Designing a minibinder against a DUF2267 protein

The site on the DUF2267 domain-containing protein from Siculibacillus lacustris poses a problem of mixed chemistry. Its helices and loops present aromatic and aliphatic side chains alongside acidic and basic ones. Covering nonpolar surface is generally favorable, but taking water away from a charge is costly unless a partner replaces it.

Target sequence: MTLPRDYVRAFQDFEQFLGDLKDSTLLATHNVAYAETRAVLHVFRRRLTAEQGLAFATVLPPLLRALFVEDWPIGAPVARFGDPDDLAAEVAAEREPHNVAPSSAIADVAATLRRHVDRVALDQVLAALPDGARAYWRA

Starting binder, a helical protein of 82 residues: MRLHEVMRELFALIRIVERHSADFGRFGKLRVELYRLAARVLRFMNDVEENGDYSPEEIRRRAREFYEDLEELREELERALQ

Backbone model:
Amino acid sequence: MTLPRDYVRAFQDFEQFLGDLKDSTLLATHNVAYAETRAVLHVFRRRLTAEQGLAFATVLPPLLRALFVEDWPIGAPVARFGDPDDLAAEVAAEREPHNVAPSSAIADVAATLRRHVDRVALDQVLAALPDGARAYWRA
Amino acid sequence: MRLHEVMRELFALIRIVERHSADFGRFGKLRVELYRLAARVLRFMNDVEENGDYSPEEIRRRAREFYEDLEELREELERALQ
Repeated sequence: MTLPRDYVRAFQDFEQFLGDLKDSTLLATHNVAYAETRAVLHVFRRRLTAEQGLAFATVLPPLLRALFVEDWPIGAPVARFGDPDDLAAEVAAEREPHNVAPSSAIADVAATLRRHVDRVALDQVLAALPDGARAYWRA
Repeated sequence: MRLHEVMRELFALIRIVERHSADFGRFGKLRVELYRLAARVLRFMNDVEENGDYSPEEIRRRAREFYEDLEELREELERALQ
């Protein structure tokens, strides 16, 4: 049975994203790249309402959208962005107990994302999100 | 039921709700739930590839569980489209 083209493309795009992140940052495996991407997306997600998060998700490749909403406690208080060092520490804490995320994790995922999405659409969405959102994804 | 068949049907439902992205009130929660289910299936597919210890019976059992969750969301989508 031949799989639908939409599914095949979505899976290929996801694998290309993880492969690019892994190879450009010398991460050991796709699973490490997967976990790092998840952590960076989830720390960002905490700063958004559900409506804002779904607006952001529209620029993501389909399987990154799925990862973005995984385990999302809709309705939880929205966090403030805060300092870059605090954000990096939050990403590292998200990886516990597998705590191998580098301090550059946010910048690494941001650079990879910008290579895999429509940059104009990304910048337009970020301009409509709370202050700090654009800086978070600045590669 | 196979994992790829579950994911294929999930993508069909996701395409439908994404056409209604401007209507957060009617479709926003359902869209989140569909993405959540896709994330669970994707995580399991990744585990199967990384570990290799899953029996075909275990994979089929998990696929049936995912399919049951999908069917609940399909029914919800059908109600939202009325």

All structures and binding outcomes here are computational estimates, and none has been measured. Each design adds a mutation to the current lead, the best binder so far, and is compared with it. The first lead is the starting binder, which cannot be placed reliably on the target.

1. What happens when D69E lengthens an acidic side chain in binder helix 3? Result: Predicted binding is essentially unchanged, and the mutation is not kept. Glutamate adds one methylene while preserving the charge, and the binder's placement stays uncertain.

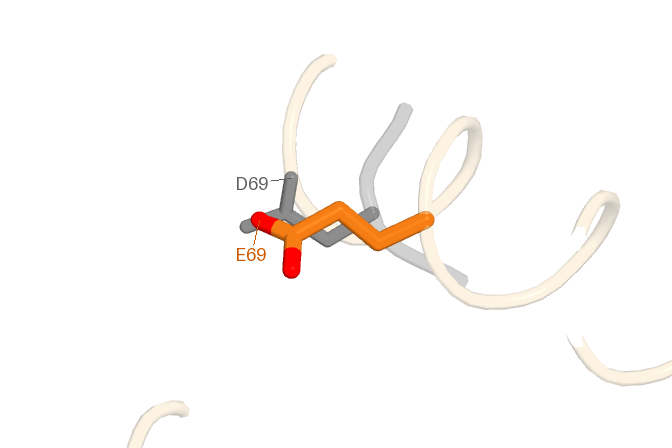
D69E is shown with the old side chain in gray and the new one in orange; target residues, blue in close-ups, are too distant to appear here. The close-ups each come from a single predicted structure, whose polar contacts are dashed; only those that persist from model to model count as bonds in the text.

2. Does R8K, exchanging one basic residue for another in binder helix 1, make a difference? Result: The design scores about level with the current lead, which stays. Lysine, like arginine, is long and positive, and neither yields a dependable model of the complex.

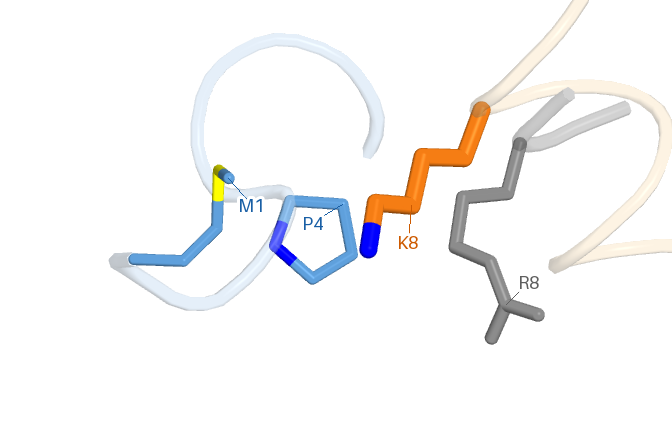
R8K is shown with target Met1 and Pro4.

3. How does H4E, placing an acid near the start of binder helix 1, fare? Result: Predicted binding is about the same, so His4 remains. Trading the imidazole ring for a carboxylate leaves the docking unresolved.

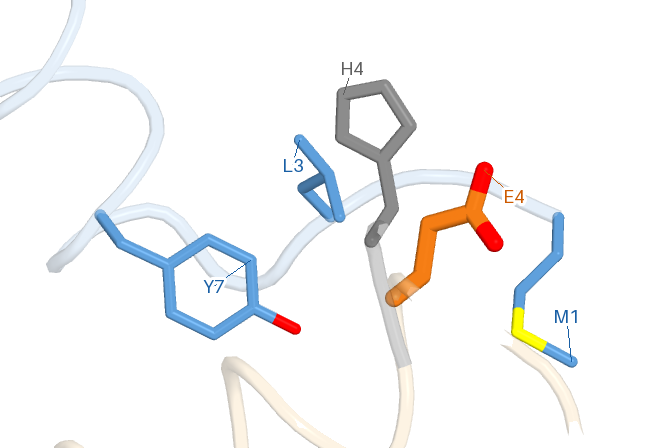
H4E is shown with target Met1, Leu3 and Tyr7.

4. What follows when E50L replaces an acid with a nonpolar residue in binder helix 2? Result: The mutation is predicted to be roughly neutral and is set aside. Leucine offers surface to bury, but no trustworthy interface emerges.

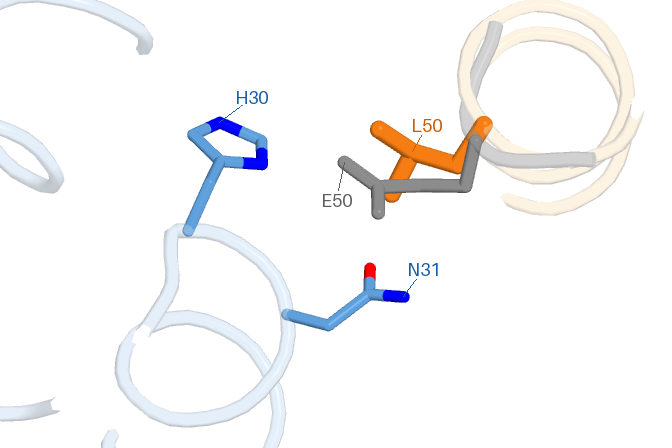
E50L is shown with target His30 and Asn31.

5. What does A38R, a change from small to large and charged in binder helix 2, do? Result: Predicted binding is weaker, and Ala38 stays. The added bulk or charge may be hard to accommodate, but with both complexes uncertain, contacts cannot explain the loss.

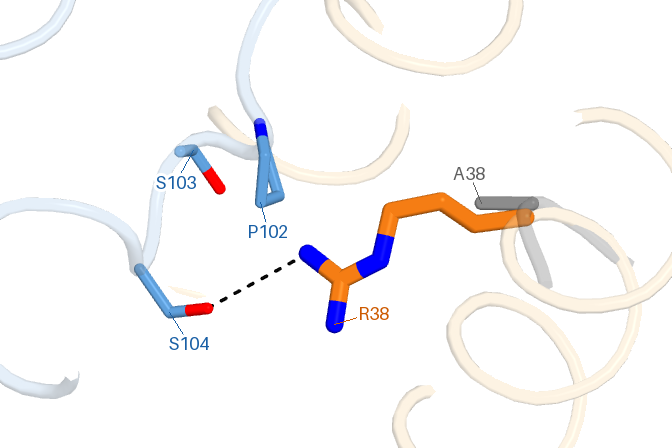
A38R is shown with target Pro102, Ser103 and Ser104, with the old binder superimposed on the new pose.

6. Does reversing a charge in binder helix 2 with R31E matter? Result: Predicted binding hardly moves, and the current lead stands. Neither charge gives the binder a well-defined position on the target.

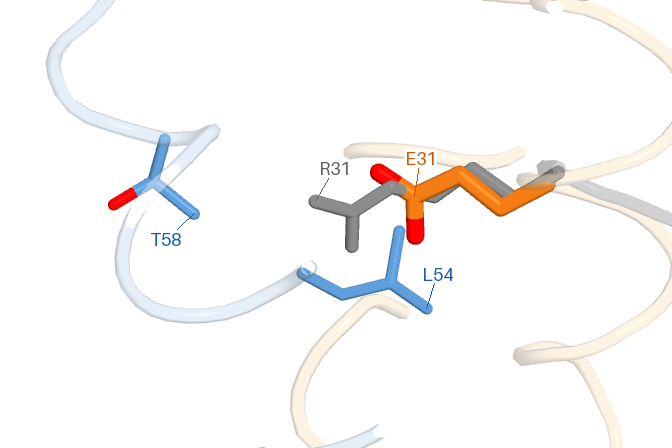
R31E is shown with target Leu54 and Thr58.

7. What about the opposite reversal, E50R, farther along that helix? Result: This design scores close to the current lead and is not adopted. Acidic, nonpolar and basic residues at binder position 50 all leave the binding mode in doubt.

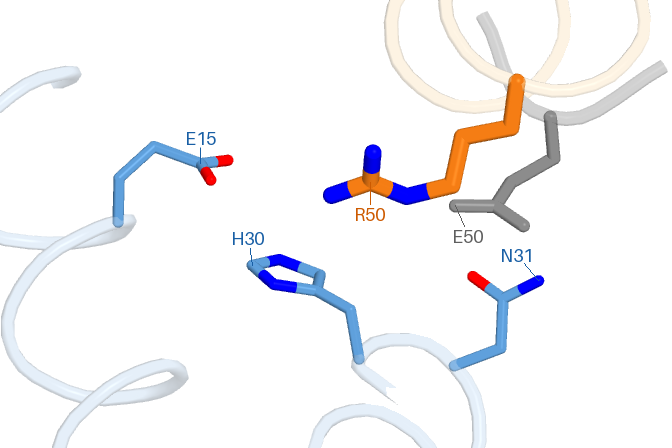
E50R is shown with target Glu15, His30 and Asn31.

8. What is the effect of F11E, which swaps an aromatic ring in binder helix 1 for an acid? Result: Predicted binding is practically unchanged, and Phe11 remains. Without a credible interface before or after, this says little about the ring's value in a docked binder.

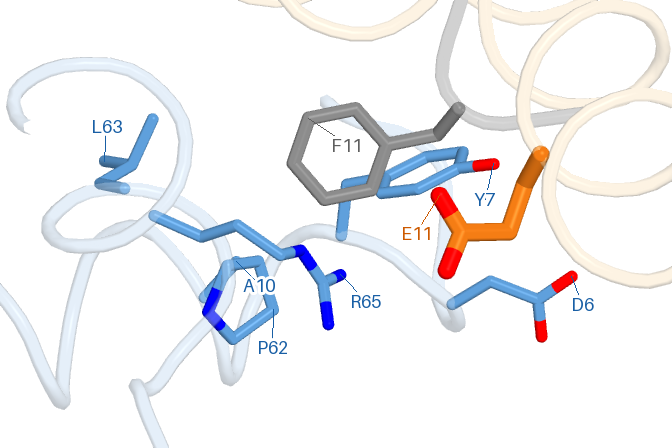
F11E is shown with target Asp6, Tyr7, Ala10, Pro62, Leu63 and Arg65.

9. How does a nonpolar ring, introduced by H4F, compare with the binder's histidine? Result: The two designs score about alike, so the current lead stays. Phenylalanine does no more than glutamate to settle where helix 1 sits.

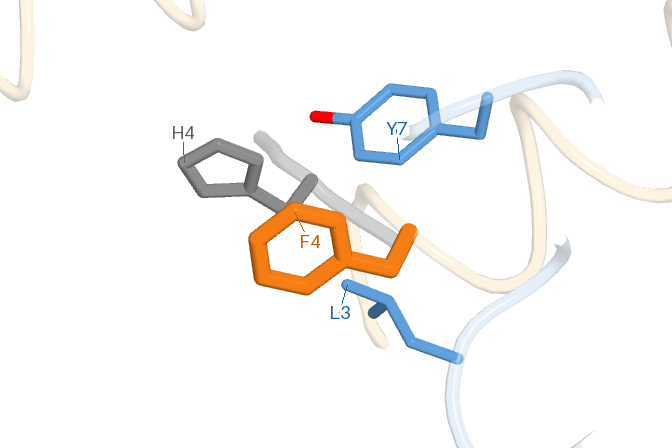
H4F is shown with target Leu3 and Tyr7.

10. What happens when R31S puts a short, neutral side chain in binder helix 2? Result: Predicted binding is much the same, and Arg31 is retained. Removing the charge, like reversing it, leaves the complex poorly defined.

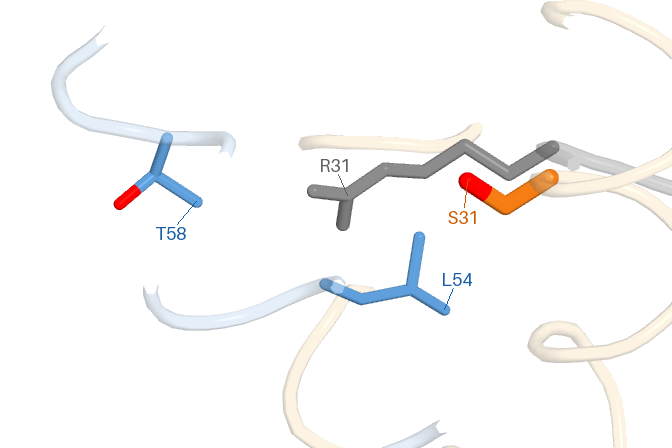
R31S is shown with target Leu54 and Thr58.

11. Does R8L, making binder position 8 branched and nonpolar, change the picture? Result: There is no appreciable shift in predicted binding, and the mutation is dropped. Losing the charge while keeping substantial bulk produces no reliable docking.

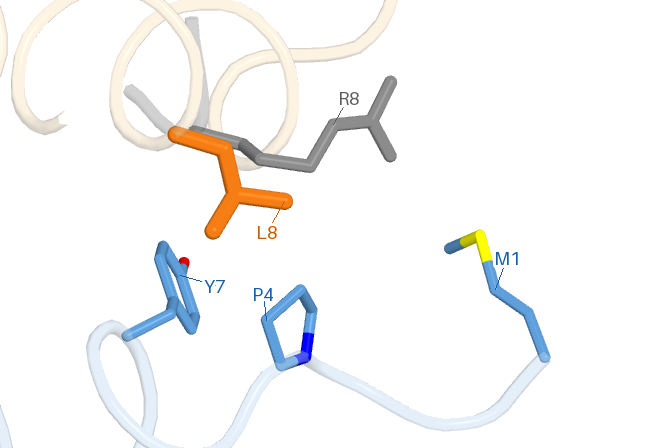
R8L is shown with target Met1, Pro4 and Tyr7.

12. How does R15M, a flexible but uncharged replacement in binder helix 1, perform? Result: It scores roughly even with the current lead and is not kept. The binder's orientation remains too doubtful for contacts to be assigned.

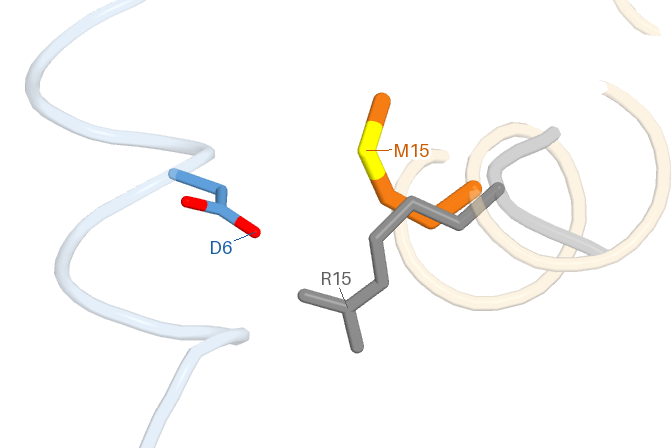
R15M is shown with target Asp6.

13. What follows when R8A trims binder position 8 to a methyl group? Result: Predicted binding is far stronger, and this design becomes the current lead. The binder now has a well-defined placement, with its Ala8 resting against target Pro4 and Tyr7. Since neither lysine nor leucine helps here, small size is a likelier explanation than charge removal or hydrophobicity alone. Alanine probably lets helix 1 approach the target's N-terminal region more closely than the larger side chains allow.

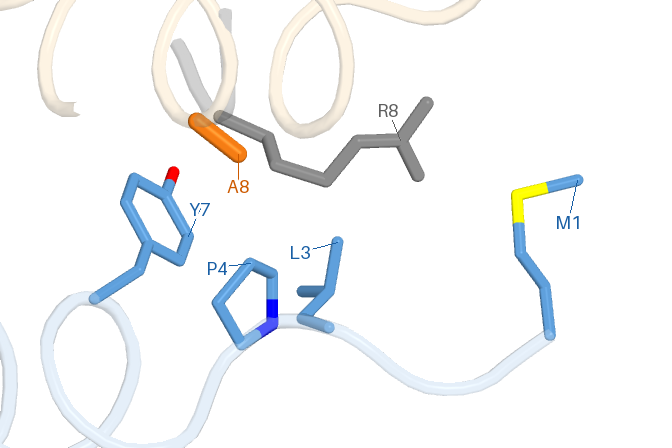
R8A is shown with target Met1, Leu3, Pro4 and Tyr7.

14. What does N46F, replacing an amide with an aromatic ring in binder helix 2, do? Result: It is predicted to destabilize the complex greatly, so Asn46 stays. The asparagine lies against target Tyr34, whereas phenylalanine also reaches target Phe14, Leu18, His30 and Asn31. Contacts elsewhere rearrange. Binder His4 gains contact with target Phe11 as binder Met7 loses it, and binder Tyr35 leaves target Leu54 to touch Ala66 and hydrogen-bond to Arg65. Binder Arg31 also loses its hydrogen bond to the backbone of target Leu54. The ring may gain its new neighbors by pushing the rest of the interface out of register.

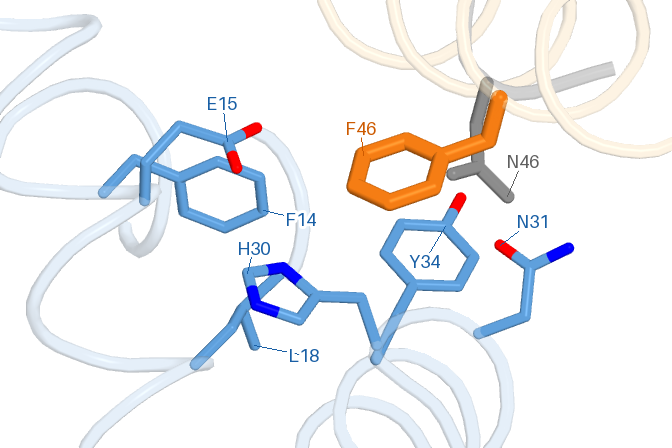
N46F is shown with target Phe14, Glu15, Leu18, His30, Asn31 and Tyr34.

15. Does adding a hydroxyl with F24Y in binder helix 2 have an effect? Result: Predicted binding is about unchanged, and Phe24 remains. Both rings sit against target Ala50, Glu51 and Leu54. The shared ring appears to supply the contact, with the hydroxyl adding little.

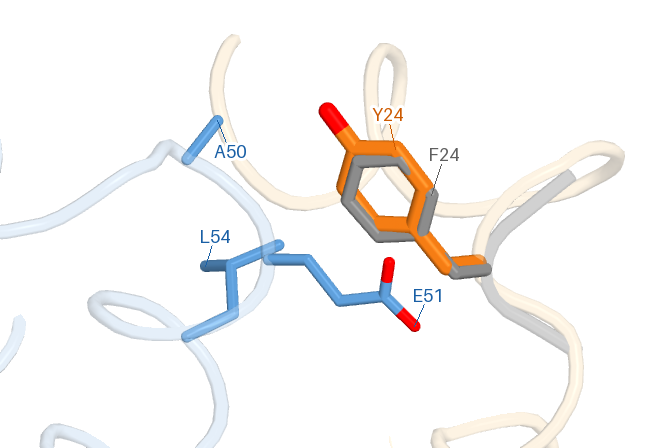
F24Y is shown with target Ala50, Glu51 and Leu54.

16. How does R36V, a short, branched replacement in binder helix 2, fare? Result: Predicted binding is sharply reduced, and the current lead stands. Binder Arg36 hydrogen-bonds to the backbone of Trp72 in a target loop, and with valine the binder can no longer be placed reliably. Valine's side chain cannot make that bond and is less suited to a helix, so either property may contribute.

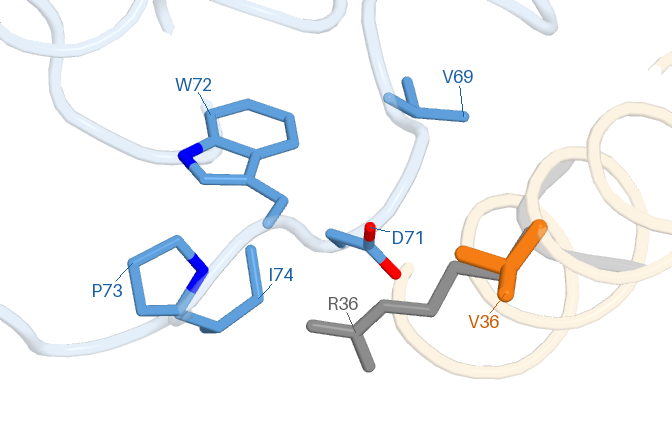
R36V is shown with target Val69, Asp71, Trp72, Pro73 and Ile74.

17. What happens when A39G removes a methyl group from binder helix 2? Result: Predicted binding is improved, and the mutation joins R8A in the current lead. Binder Ala39 presses against target Ala66 and Glu70, which glycine only grazes. Binder Val32 now meets target Ile74, and binder Arg43 meets target Glu70. In exchange, binder Leu42 loses contact with target Phe11, and binder Glu50 loses a hydrogen bond to target Asn31. Glycine usually costs helix stability, but here the extra room may let helix 2 settle toward the target loop.

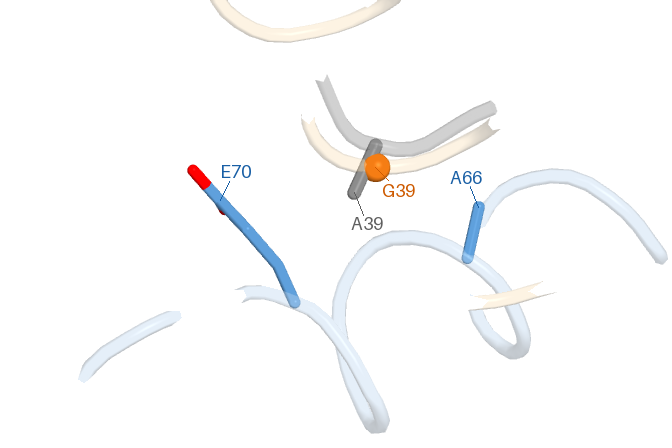
A39G is shown with target Ala66 and Glu70.

18. What is the effect of Y35L, an aromatic-to-aliphatic change in binder helix 2? Result: The design scores above the current lead and replaces it. Binder Tyr35 touches target Leu54, Arg65 and Val69, and leucine keeps the latter two. Binder Arg31 gains a hydrogen bond to target Thr58, although it also comes near the positive charge of target Arg65. A better fit of the smaller side chain, together with the new bond, plausibly outweighs that repulsion.

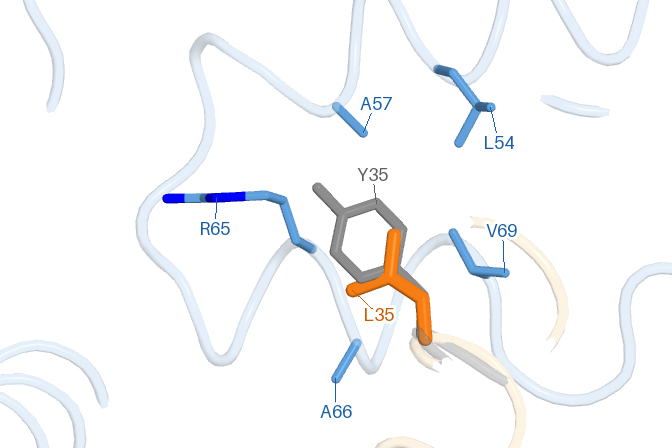
Y35L is shown with target Leu54, Ala57, Arg65, Ala66 and Val69.

The best design overall carries R8A, Y35L and A39G. Its predicted binding is far stronger than that of the starting binder, and its interface is modelled with confidence.

Final sequence: MRLHEVMAELFALIRIVERHSADFGRFGKLRVELLRLAGRVLRFMNDVEENGDYSPEEIRRRAREFYEDLEELREELERALQ

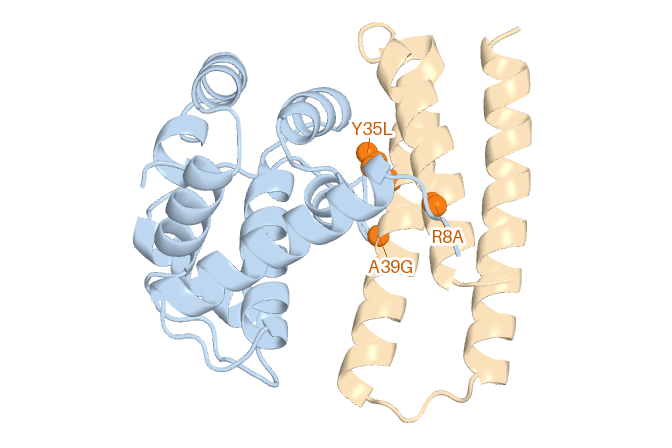
The final complex is shown with the target in pale blue, the binder in pale orange and the side chains that differ from the start as orange spheres.

For this target, the predictions favor two closely fitted helices that combine nonpolar contacts with polar partners. On binder helix 1, His4, Met7, Ala8 and Phe11 gather around target Tyr7, with His4 hydrogen-bonding to it. The binder's Phe11 ring also covers target Ala10, Pro62 and Leu63. Binder Arg15 and Glu18 form salt bridges with target Asp6 and Arg65, respectively. Mutations at binder positions 4, 11, 15, 31 and 50 are tested only without reliable docking, so their neutral outcomes do not show that these positions are free to vary.

On binder helix 2, the model places an aromatic ring at 24 and valine at 32 against target Leu54, while nonpolar Leu42 and Met45 cover target Phe14, Tyr34 and Phe11. Binder Arg31 hydrogen-bonds to target Thr58 and the Leu54 backbone, and binder Arg43 pairs with target Glu70 and Asp71 despite nearby target Arg38. Binder Asn46 hydrogen-bonds to target Asn31, and binder Arg36 now lies against target Val69.

The clearest predicted preferences in the binder are alanine at 8, glycine over alanine at 39, leucine over tyrosine at 35, and retention of Arg36 and Asn46. The predictions argue against bulk at 8, valine at 36, phenylalanine at 46 and, with less structural support, arginine at 38. They favor side chains sized to let the whole interface fit, even when the mutated residue itself touches less of the target.